# Fitting a nanobody to a helical surface of REIFOR_02448

A surface built from helices sets greasy side chains right beside charged and polar ones. A binder has to cover the first kind without stripping water from the second and leaving them unpaired. That is the problem posed by this site on the bacterial UPF0303 protein REIFOR_02448.

The target sequence, possibly one domain of the protein: MTLDELLEQENTLVFPHFNSNDAWQLGVLLRELALAADISISIDISLFDQLLFAHAMTGTTLENAHWIRRKKTVVKRFAHSSYYMGELYRVQGSSFEAATLLDPNEYAAHGGCFPILIAGTGMVGSVTVSGLAQLDDHILVTQALALYVTQQVNH

The starting nanobody: QVQLVESGGGSVQAGGSLRLSCAASGSTSSVEQYGWFRQAPGKEREGVAALLPKWKYPYYADSVKGRFTVSLDNAKNTVYLQMNSLKPEDTALYYCAATTASPELDDSGVPFKYWGQGTQVTVSA

A model of the two together, with the target as the first chain:
């Protein structure tokens, strides 16, 4: 995915509102997607520092929770997806760590965390998964958001 | 760019079955979602079924759950809608749709960029 495509996701995957009922429905959707694909992930949906939904599927470990935390710090600090922040420096021939000098024990610019964006407000939280390769973690989160935001099948 | 061509529509009696096909061509590897929509005369277009190919995840409108099945044949780049236990209220023009990584809304507020021409399904009592 190009940097422009990644930024366009942030312009299109935007909610009019987002509350704890939305977090529940989105978290259940992510789990259903993972079950259908026969994959195992850990899920975190938070509004700022308030955890609204967490689920660790069988086959995930505490290491996945540590990945989630480090991805969330990147999104919280930079207000872009964790995949975008890694790619931003990689395509310049550098790395997030080399460019920012941020502690890799606290920051991981790897795909799987996406900001929860409210029209007219900006970022209010994040949706995070861990358990797949970083691009696949990013695609899972963003495709689940696309499905939930737009309600592509009338229900 | 993706091109979609529907086929398999026709007339059937209530309780019957039909299978719709949607042949996809062009940049099909970039498709994030396929959808089936329908529009009856005098009604707004409504979503019927959809598929996320990467995750093998289908979903359905409540009105068709248990009766319709969406599937994809990757080798043929063809999306199917198997419609069983058809009812007169399923009579409509059925559209195949697709979206990519950069979805756009159309006039119906649905963020599908690519649309087929439609295929008619008529279910008689």
């Amino acid at each position: 995915m190009t940097l422009d495509e990644l930024l366009e996701q942030e312009n299109t995957l935007v909610f009019p509102h987002f509350n704890s009922n939305d977090a529940w429905q989105l978290g259940v959707l992510l789990r259903e997607l993972a079950l259908a694909a026969d994959i195992s992930i850990s899920i975190d949906i938070s509004l700022f520092d308030q955890l609204l939904f967490a689920h660790a599927m069988t086959g995930t470990t505490l290491e996945n929770a540590h990945w989630i935390r480090r991805k969330k710090t990147v999104v919280k600090r930079f207000a872009h997806s964790s995949y975008y922040m890694g790619e931003l420096y990689r395509v310049q021939g550098s790395s997030f760590e080399a460019a920012t000098l941020l502690d890799p024990n606290e920051y991981a610019a790897h795909g799987g965390c996406f900001p929860i964006l409210i029209a007219g407000t900006g970022m209010v939280g994040s949706v995070t998964v861990s358990g797949l390769a970083q691009l696949d973690d990013h695609i899972l989160v963003t495709q689940a958001l696309a499905l939930y935001v737009t309600q592509q099948v009338n229900h | 760019q993706v091109q979609l061509v529907e086929s398999g529509g026709g007339s059937v009696q209530a309780g019957g079955s039909l299978r719709l096909s949607c042949a996809a061509s062009g940049s099909t590897s970039s498709v994030e979602q396929y959808g089936w929509f329908r529009q009856a005369p005098g009604k707004e277009r409504e979503g019927v079924a959809a598929l996320l190919p990467k995750w093998k995840y289908p979903y359905y409108a409540d009105s068709v759950k248990g009766r319709f099945t969406v599937s994809l044949d990757n080798a043929k780049n063809t999306v199917y809608l198997q419609m069983n236990s058809l009812k007169p209220e399923d009579t409509a023009l059925y559209y195949c749709a697709a979206t990519t990584a950069s979805p756009e809304l159309d006039d119906s507020g649905v963020p599908f960029k690519y649309w087929g021409q439609g295929t008619q399904v008529t279910v008689s009592a």

Every structure and outcome here is a computed prediction, and none comes from a laboratory measurement. Residues are numbered sequentially along each chain, not by an antibody scheme. Each mutant is compared with the working design, the best one up to that point.

## L52E

The starting nanobody has no reliable placement on the target, so none of its residues has known contacts. What happens when L52, in the CDR2 loop, becomes glutamate? The mutant comes out behind in the prediction. It too is unplaced, leaving no contacts to explain why.

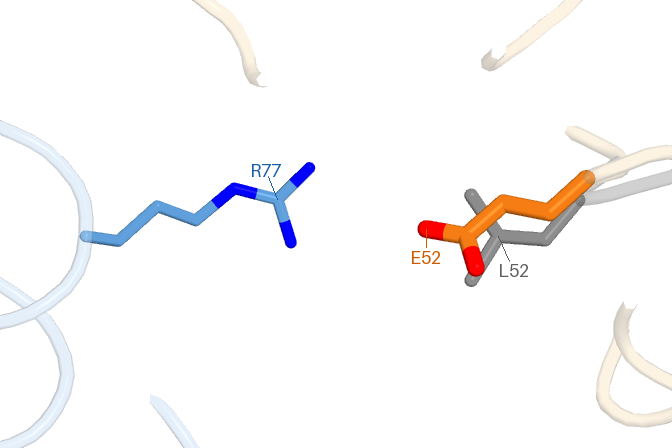
L52E near target R77, with the old binder overlaid on the new pose; the old side chain is gray, the new one orange and the target's residues blue. Throughout, dashed lines are the polar contacts of just the one model drawn; the description keeps to bonds found in a majority of the models.

## E32Y

Does it help to trade the binder's acidic E32, in CDR1, for an aromatic tyrosine? This mutant also falls behind. The ring offers more surface to bury, but no dependable pose emerges.

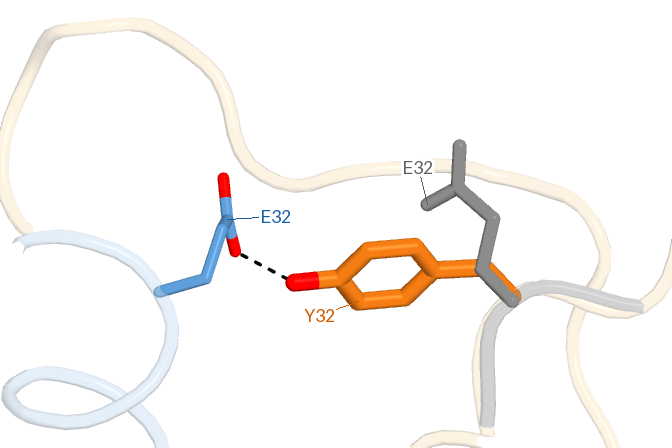
Binder change E32Y and the target's own E32, with the old binder overlaid.

## A50P

What does proline do in place of the small A50 of CDR2? The prediction puts it behind, with the binder still unplaced. Proline removes a backbone hydrogen-bond donor, which might disturb the base of the loop.

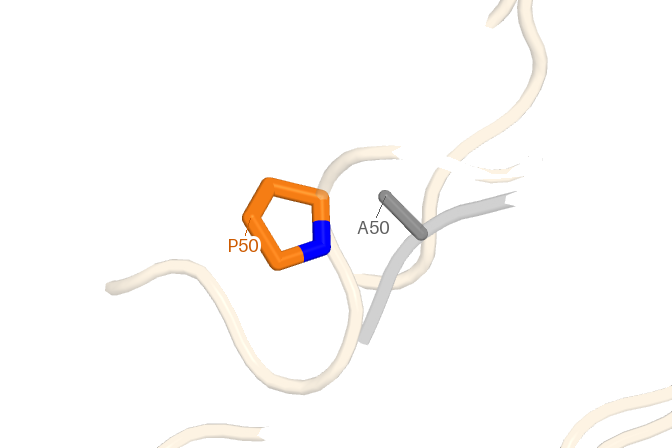
A50P, with the old binder overlaid and no target residue close enough to draw.

## L52D

Would aspartate, a shorter acid than glutamate, suit the place of binder L52? It trails the working design, again without a settled pose. Since both acids lose, the position may prefer a nonpolar side chain to a negative charge.

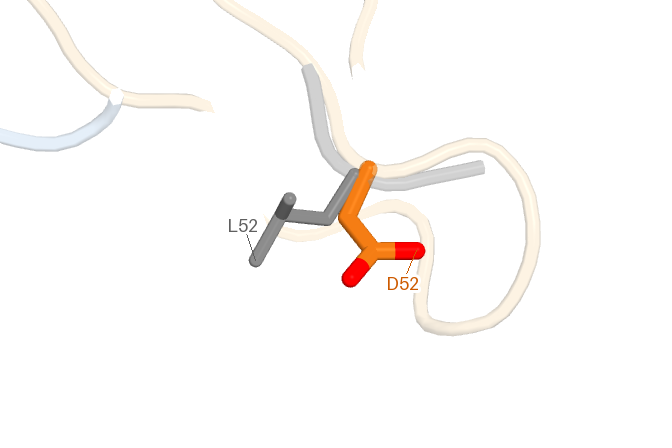
L52D, with the old binder overlaid and no target residue nearby.

## K54Y

How does the design fare when K54 in CDR2 gives up its flexible, positive side chain for tyrosine? It comes out behind. Its placement stays uncertain, so the loss cannot be traced to a contact.

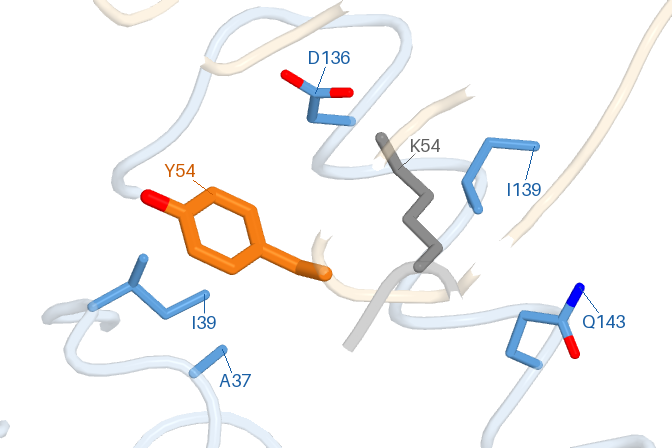
K54Y with target A37, I39, D136, I139 and Q143.

## W55Y

What if W55 in CDR2 stays aromatic but shrinks to tyrosine? The mutant lands behind in the prediction and remains unplaced. Tryptophan's larger ring system may offer something that tyrosine cannot.

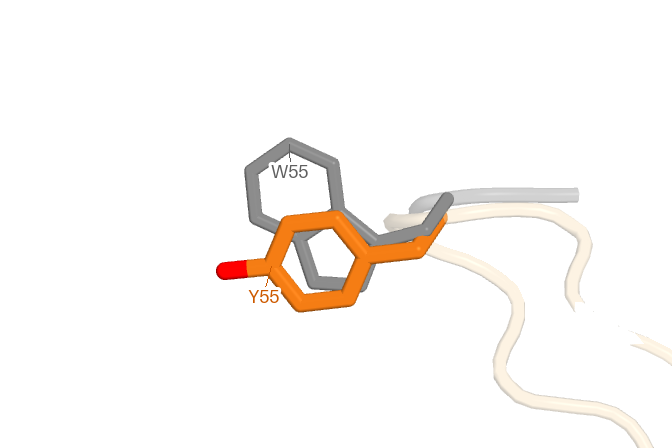
W55Y, with the old binder overlaid and no target residue in range.

## Q33Y

Is tyrosine a better fit than the polar Q33 of CDR1? The prediction favors glutamine, and there is no trustworthy pose to supply a reason. The starting sequence is still the working design.

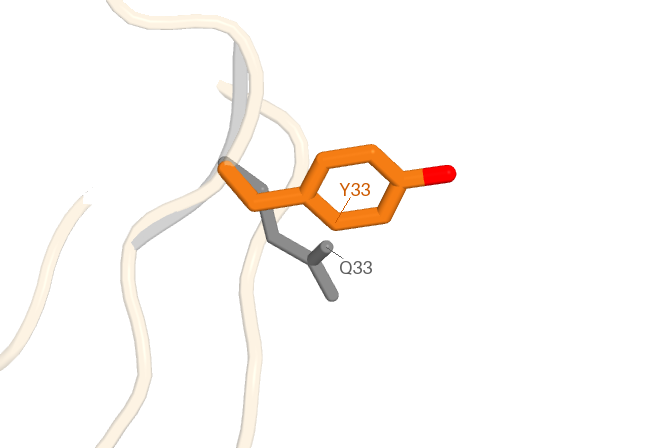
Q33Y, with the old binder overlaid and no target residue close by.

## A101S

What comes of adding a hydroxyl to A101 in CDR3, making it serine? This mutant comes out ahead and becomes the working design. The nanobody now takes a definite position, although S101 makes no consistent contact with the target. The effect is probably indirect, perhaps through the shape of the loop.

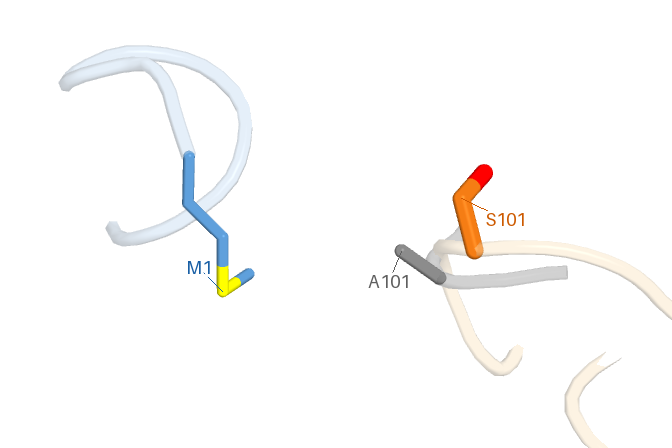
A101S with target M1.

## P111V

P111 in CDR3 has no regular partner on the target. Does replacing it with valine matter? The mutant moves ahead in the prediction, and the change is kept alongside A101S. V111 has no regular partner either, but binder L105 now rests against target T12. Releasing proline's backbone constraint may let the loop settle closer.

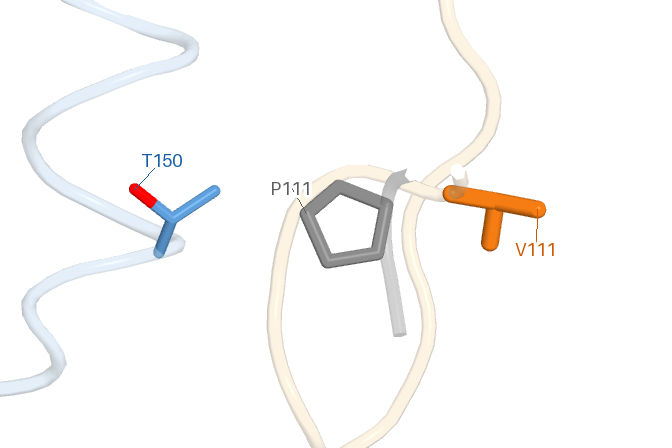
P111V with target T150.

## S102R

S102 in CDR3 just grazes target E5. What does a long, positive arginine do beside that acid? It comes out far behind, and the binder's placement becomes uncertain. Opposite charges help only if the geometry lets them meet, and arginine may be too bulky here.

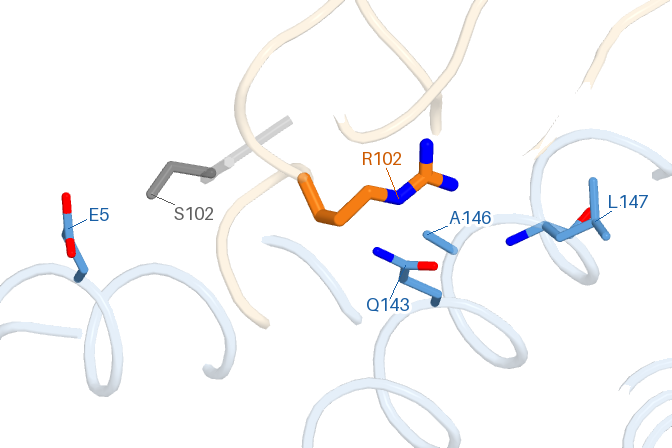
S102R overlaid on the earlier pose, with target E5, Q143, A146 and L147.

## Y57R

Y57 in CDR2 lies against target L29, E32, L33, A36 and L147. How does arginine fare among these neighbors? The prediction drops it far behind, with no reliable pose. Arginine could in principle pair with target E32, but the rest of the patch is nonpolar and probably suits a flat ring much better.

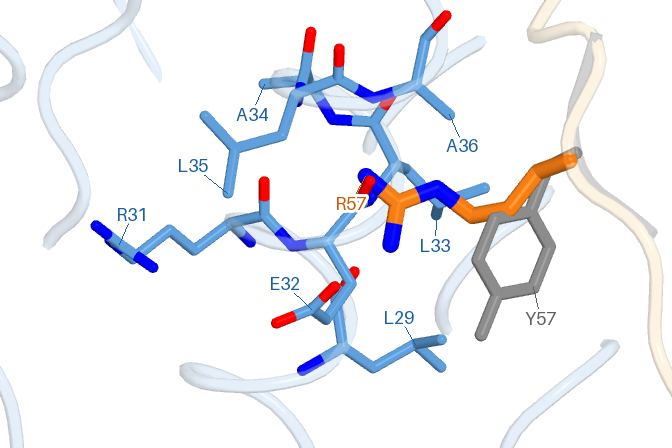
Y57R overlaid on the earlier pose, with target residues including L29, E32, L33 and A36.

## W55A

Binder W55 now sits among target L33, A37, I39, L132, D136, I139 and L140, and forms a hydrogen bond with Q143. What follows from trimming it to alanine? The mutant falls far behind and loses its settled placement. A methyl group presumably leaves this largely hydrophobic pocket unfilled, and it cannot donate a hydrogen bond.

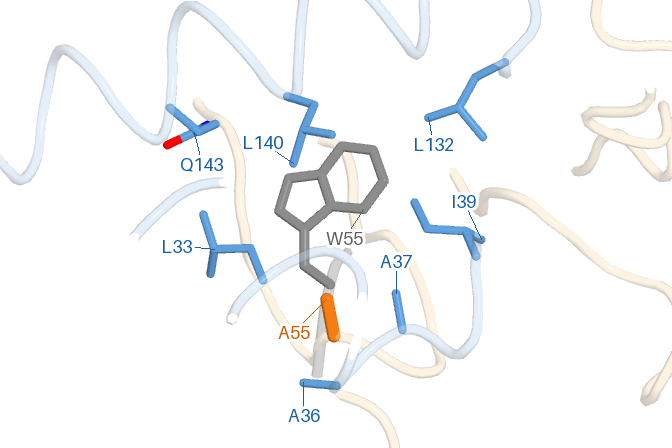
W55A with target L33, A36, A37, I39, L132, L140 and Q143.

## E32N

Binder E32 leans on target Q143. Is asparagine, shorter and neutral, a better partner for that glutamine? It comes out far behind, and the pose is no longer dependable. With tyrosine also losing earlier, glutamate's combination of reach and charge may be what counts, though this contact alone hardly explains so large a loss.

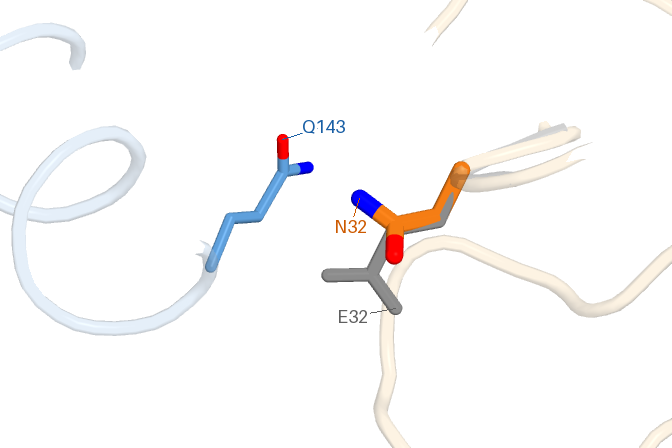
E32N overlaid on the earlier pose, with target Q143.

## P103L

P103 in CDR3 only brushes target T12. What happens with leucine there? The mutant comes out ahead, and P103L joins A101S and P111V in the working design. L103 lies against target Q9. Its longer side chain probably covers the carbon portion of that glutamine, and a freer backbone may help as well.

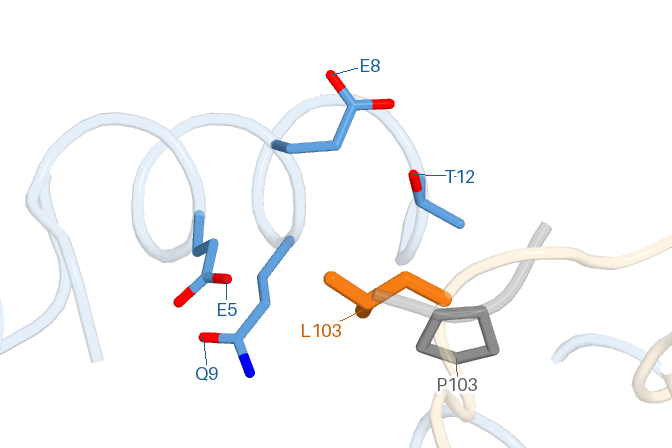
P103L with target E5, E8, Q9 and T12.

## W55F

Binder W55 retains its pocket and its bond to target Q143, and now also makes a backbone-to-backbone hydrogen bond with target A37. How does phenylalanine, a purely nonpolar ring, compare? It comes out behind in the prediction.

F55 keeps the backbone bond and touches target A37, I39, I139, L140 and Q143, while binder L103 gains contact with target E8. However, the ring no longer reaches target L33, L132 or D136, and the hydrogen bond to Q143 is gone. Together with the tyrosine and alanine mutants, this suggests that the pocket rewards both tryptophan's breadth and its ring NH.

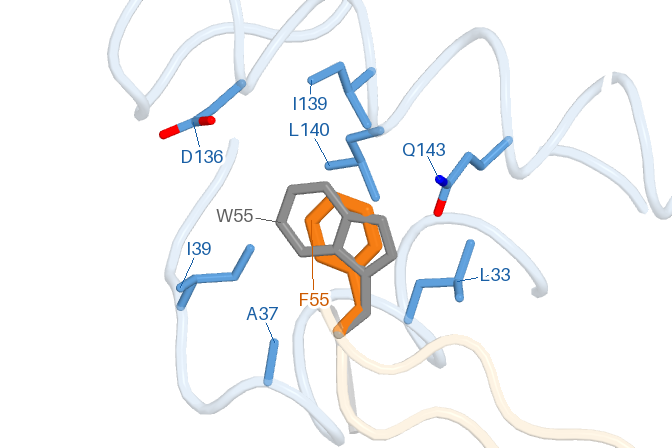
W55F with target L33, A37, I39, D136, I139, L140 and Q143.

## L105R

L105 in CDR3 nestles against target T12 and T150. Would these polar threonines prefer arginine? The mutant ends up far behind, with no clear placement. Threonine carries a methyl group as well as a hydroxyl, so the pair likely offers leucine a nonpolar seat with nothing to balance a positive charge.

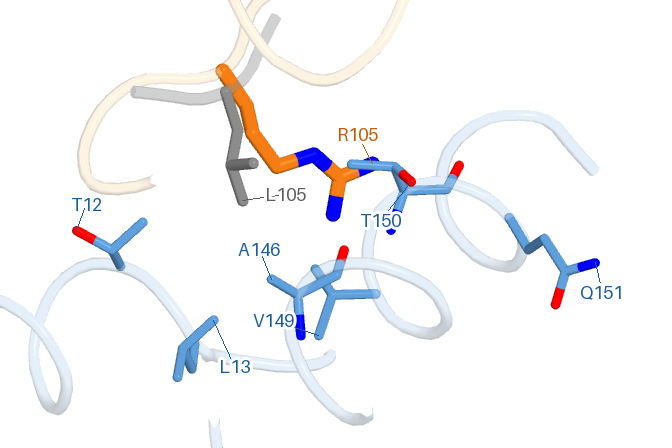
L105R overlaid on the earlier pose, with target T12, L13, A146, V149, T150 and Q151.

## Q33I

Binder Q33 makes only glancing contact with target L147. What does a hydrophobic isoleucine do next to that leucine? It comes out far behind in the prediction.

I33 finds no lasting contact with the target. Elsewhere, binder Y59 meets target Q151 and the backbone of binder V110 forms a hydrogen bond with target T150, while binder L105 loses its hold on T150. The new contacts may be a poor trade for the lost one. Since tyrosine also loses at this position, glutamine may help to arrange the binder's own loops.

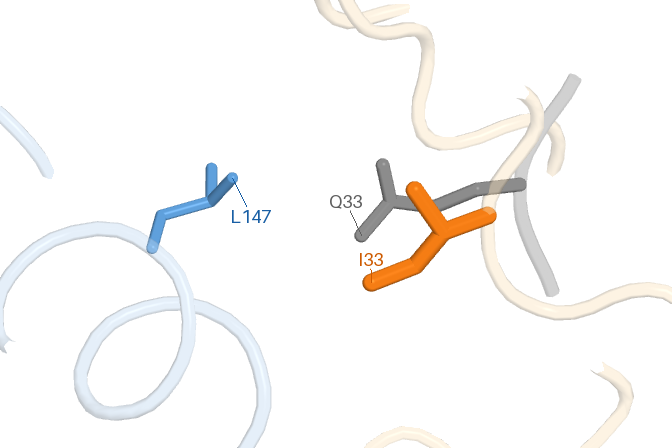
Q33I with target L147.

## The design with A101S, P111V and P103L

The best design overall carries these three CDR3 changes. It comes out far ahead of the start in the prediction, and its interface is modelled with confidence.

Its sequence: QVQLVESGGGSVQAGGSLRLSCAASGSTSSVEQYGWFRQAPGKEREGVAALLPKWKYPYYADSVKGRFTVSLDNAKNTVYLQMNSLKPEDTALYYCAATTSSLELDDSGVVFKYWGQGTQVTVSA

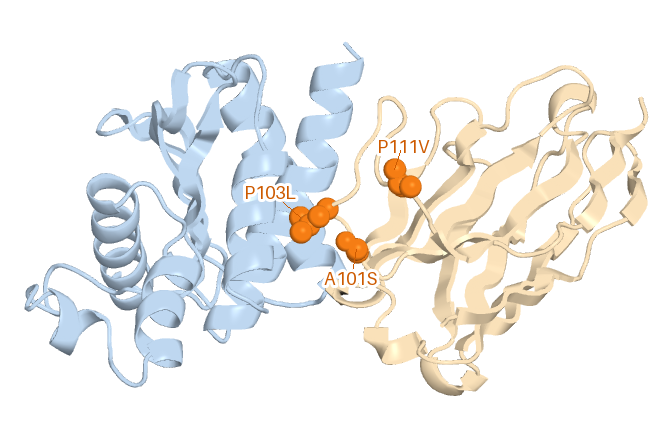
The whole final complex, with the target pale blue, the binder pale orange and the side chains that differ from the start as orange spheres.

## What this target wants from a binder

The predictions favor an interface built around aromatic residues in CDR2. Binder position 55 wants tryptophan, which fills the pocket around target L33, I39, I139 and L140 and bonds to Q143. Position 57 suits tyrosine, which covers target L29, L33, A36 and L147 and forms a hydrogen bond with target E32. Around them, binder L52 meets target Q143 and L147, binder Y59 also covers L147, and binder K54 makes a salt bridge with target D136.

In CDR3, the predictions favor leucines at 103 and 105, the former against target Q9 and the latter against T12 and T150. Serine at 101 and valine at 111 appear to help indirectly, so positions without steady target contacts deserve attention too.

The predictions argue against arginine at binder positions 57, 102 and 105, acids at 52, proline at 50, tyrosine at 54 and smaller side chains at 55. They also favor keeping the binder's polar E32 and Q33, which seem to matter more than their modest contacts suggest.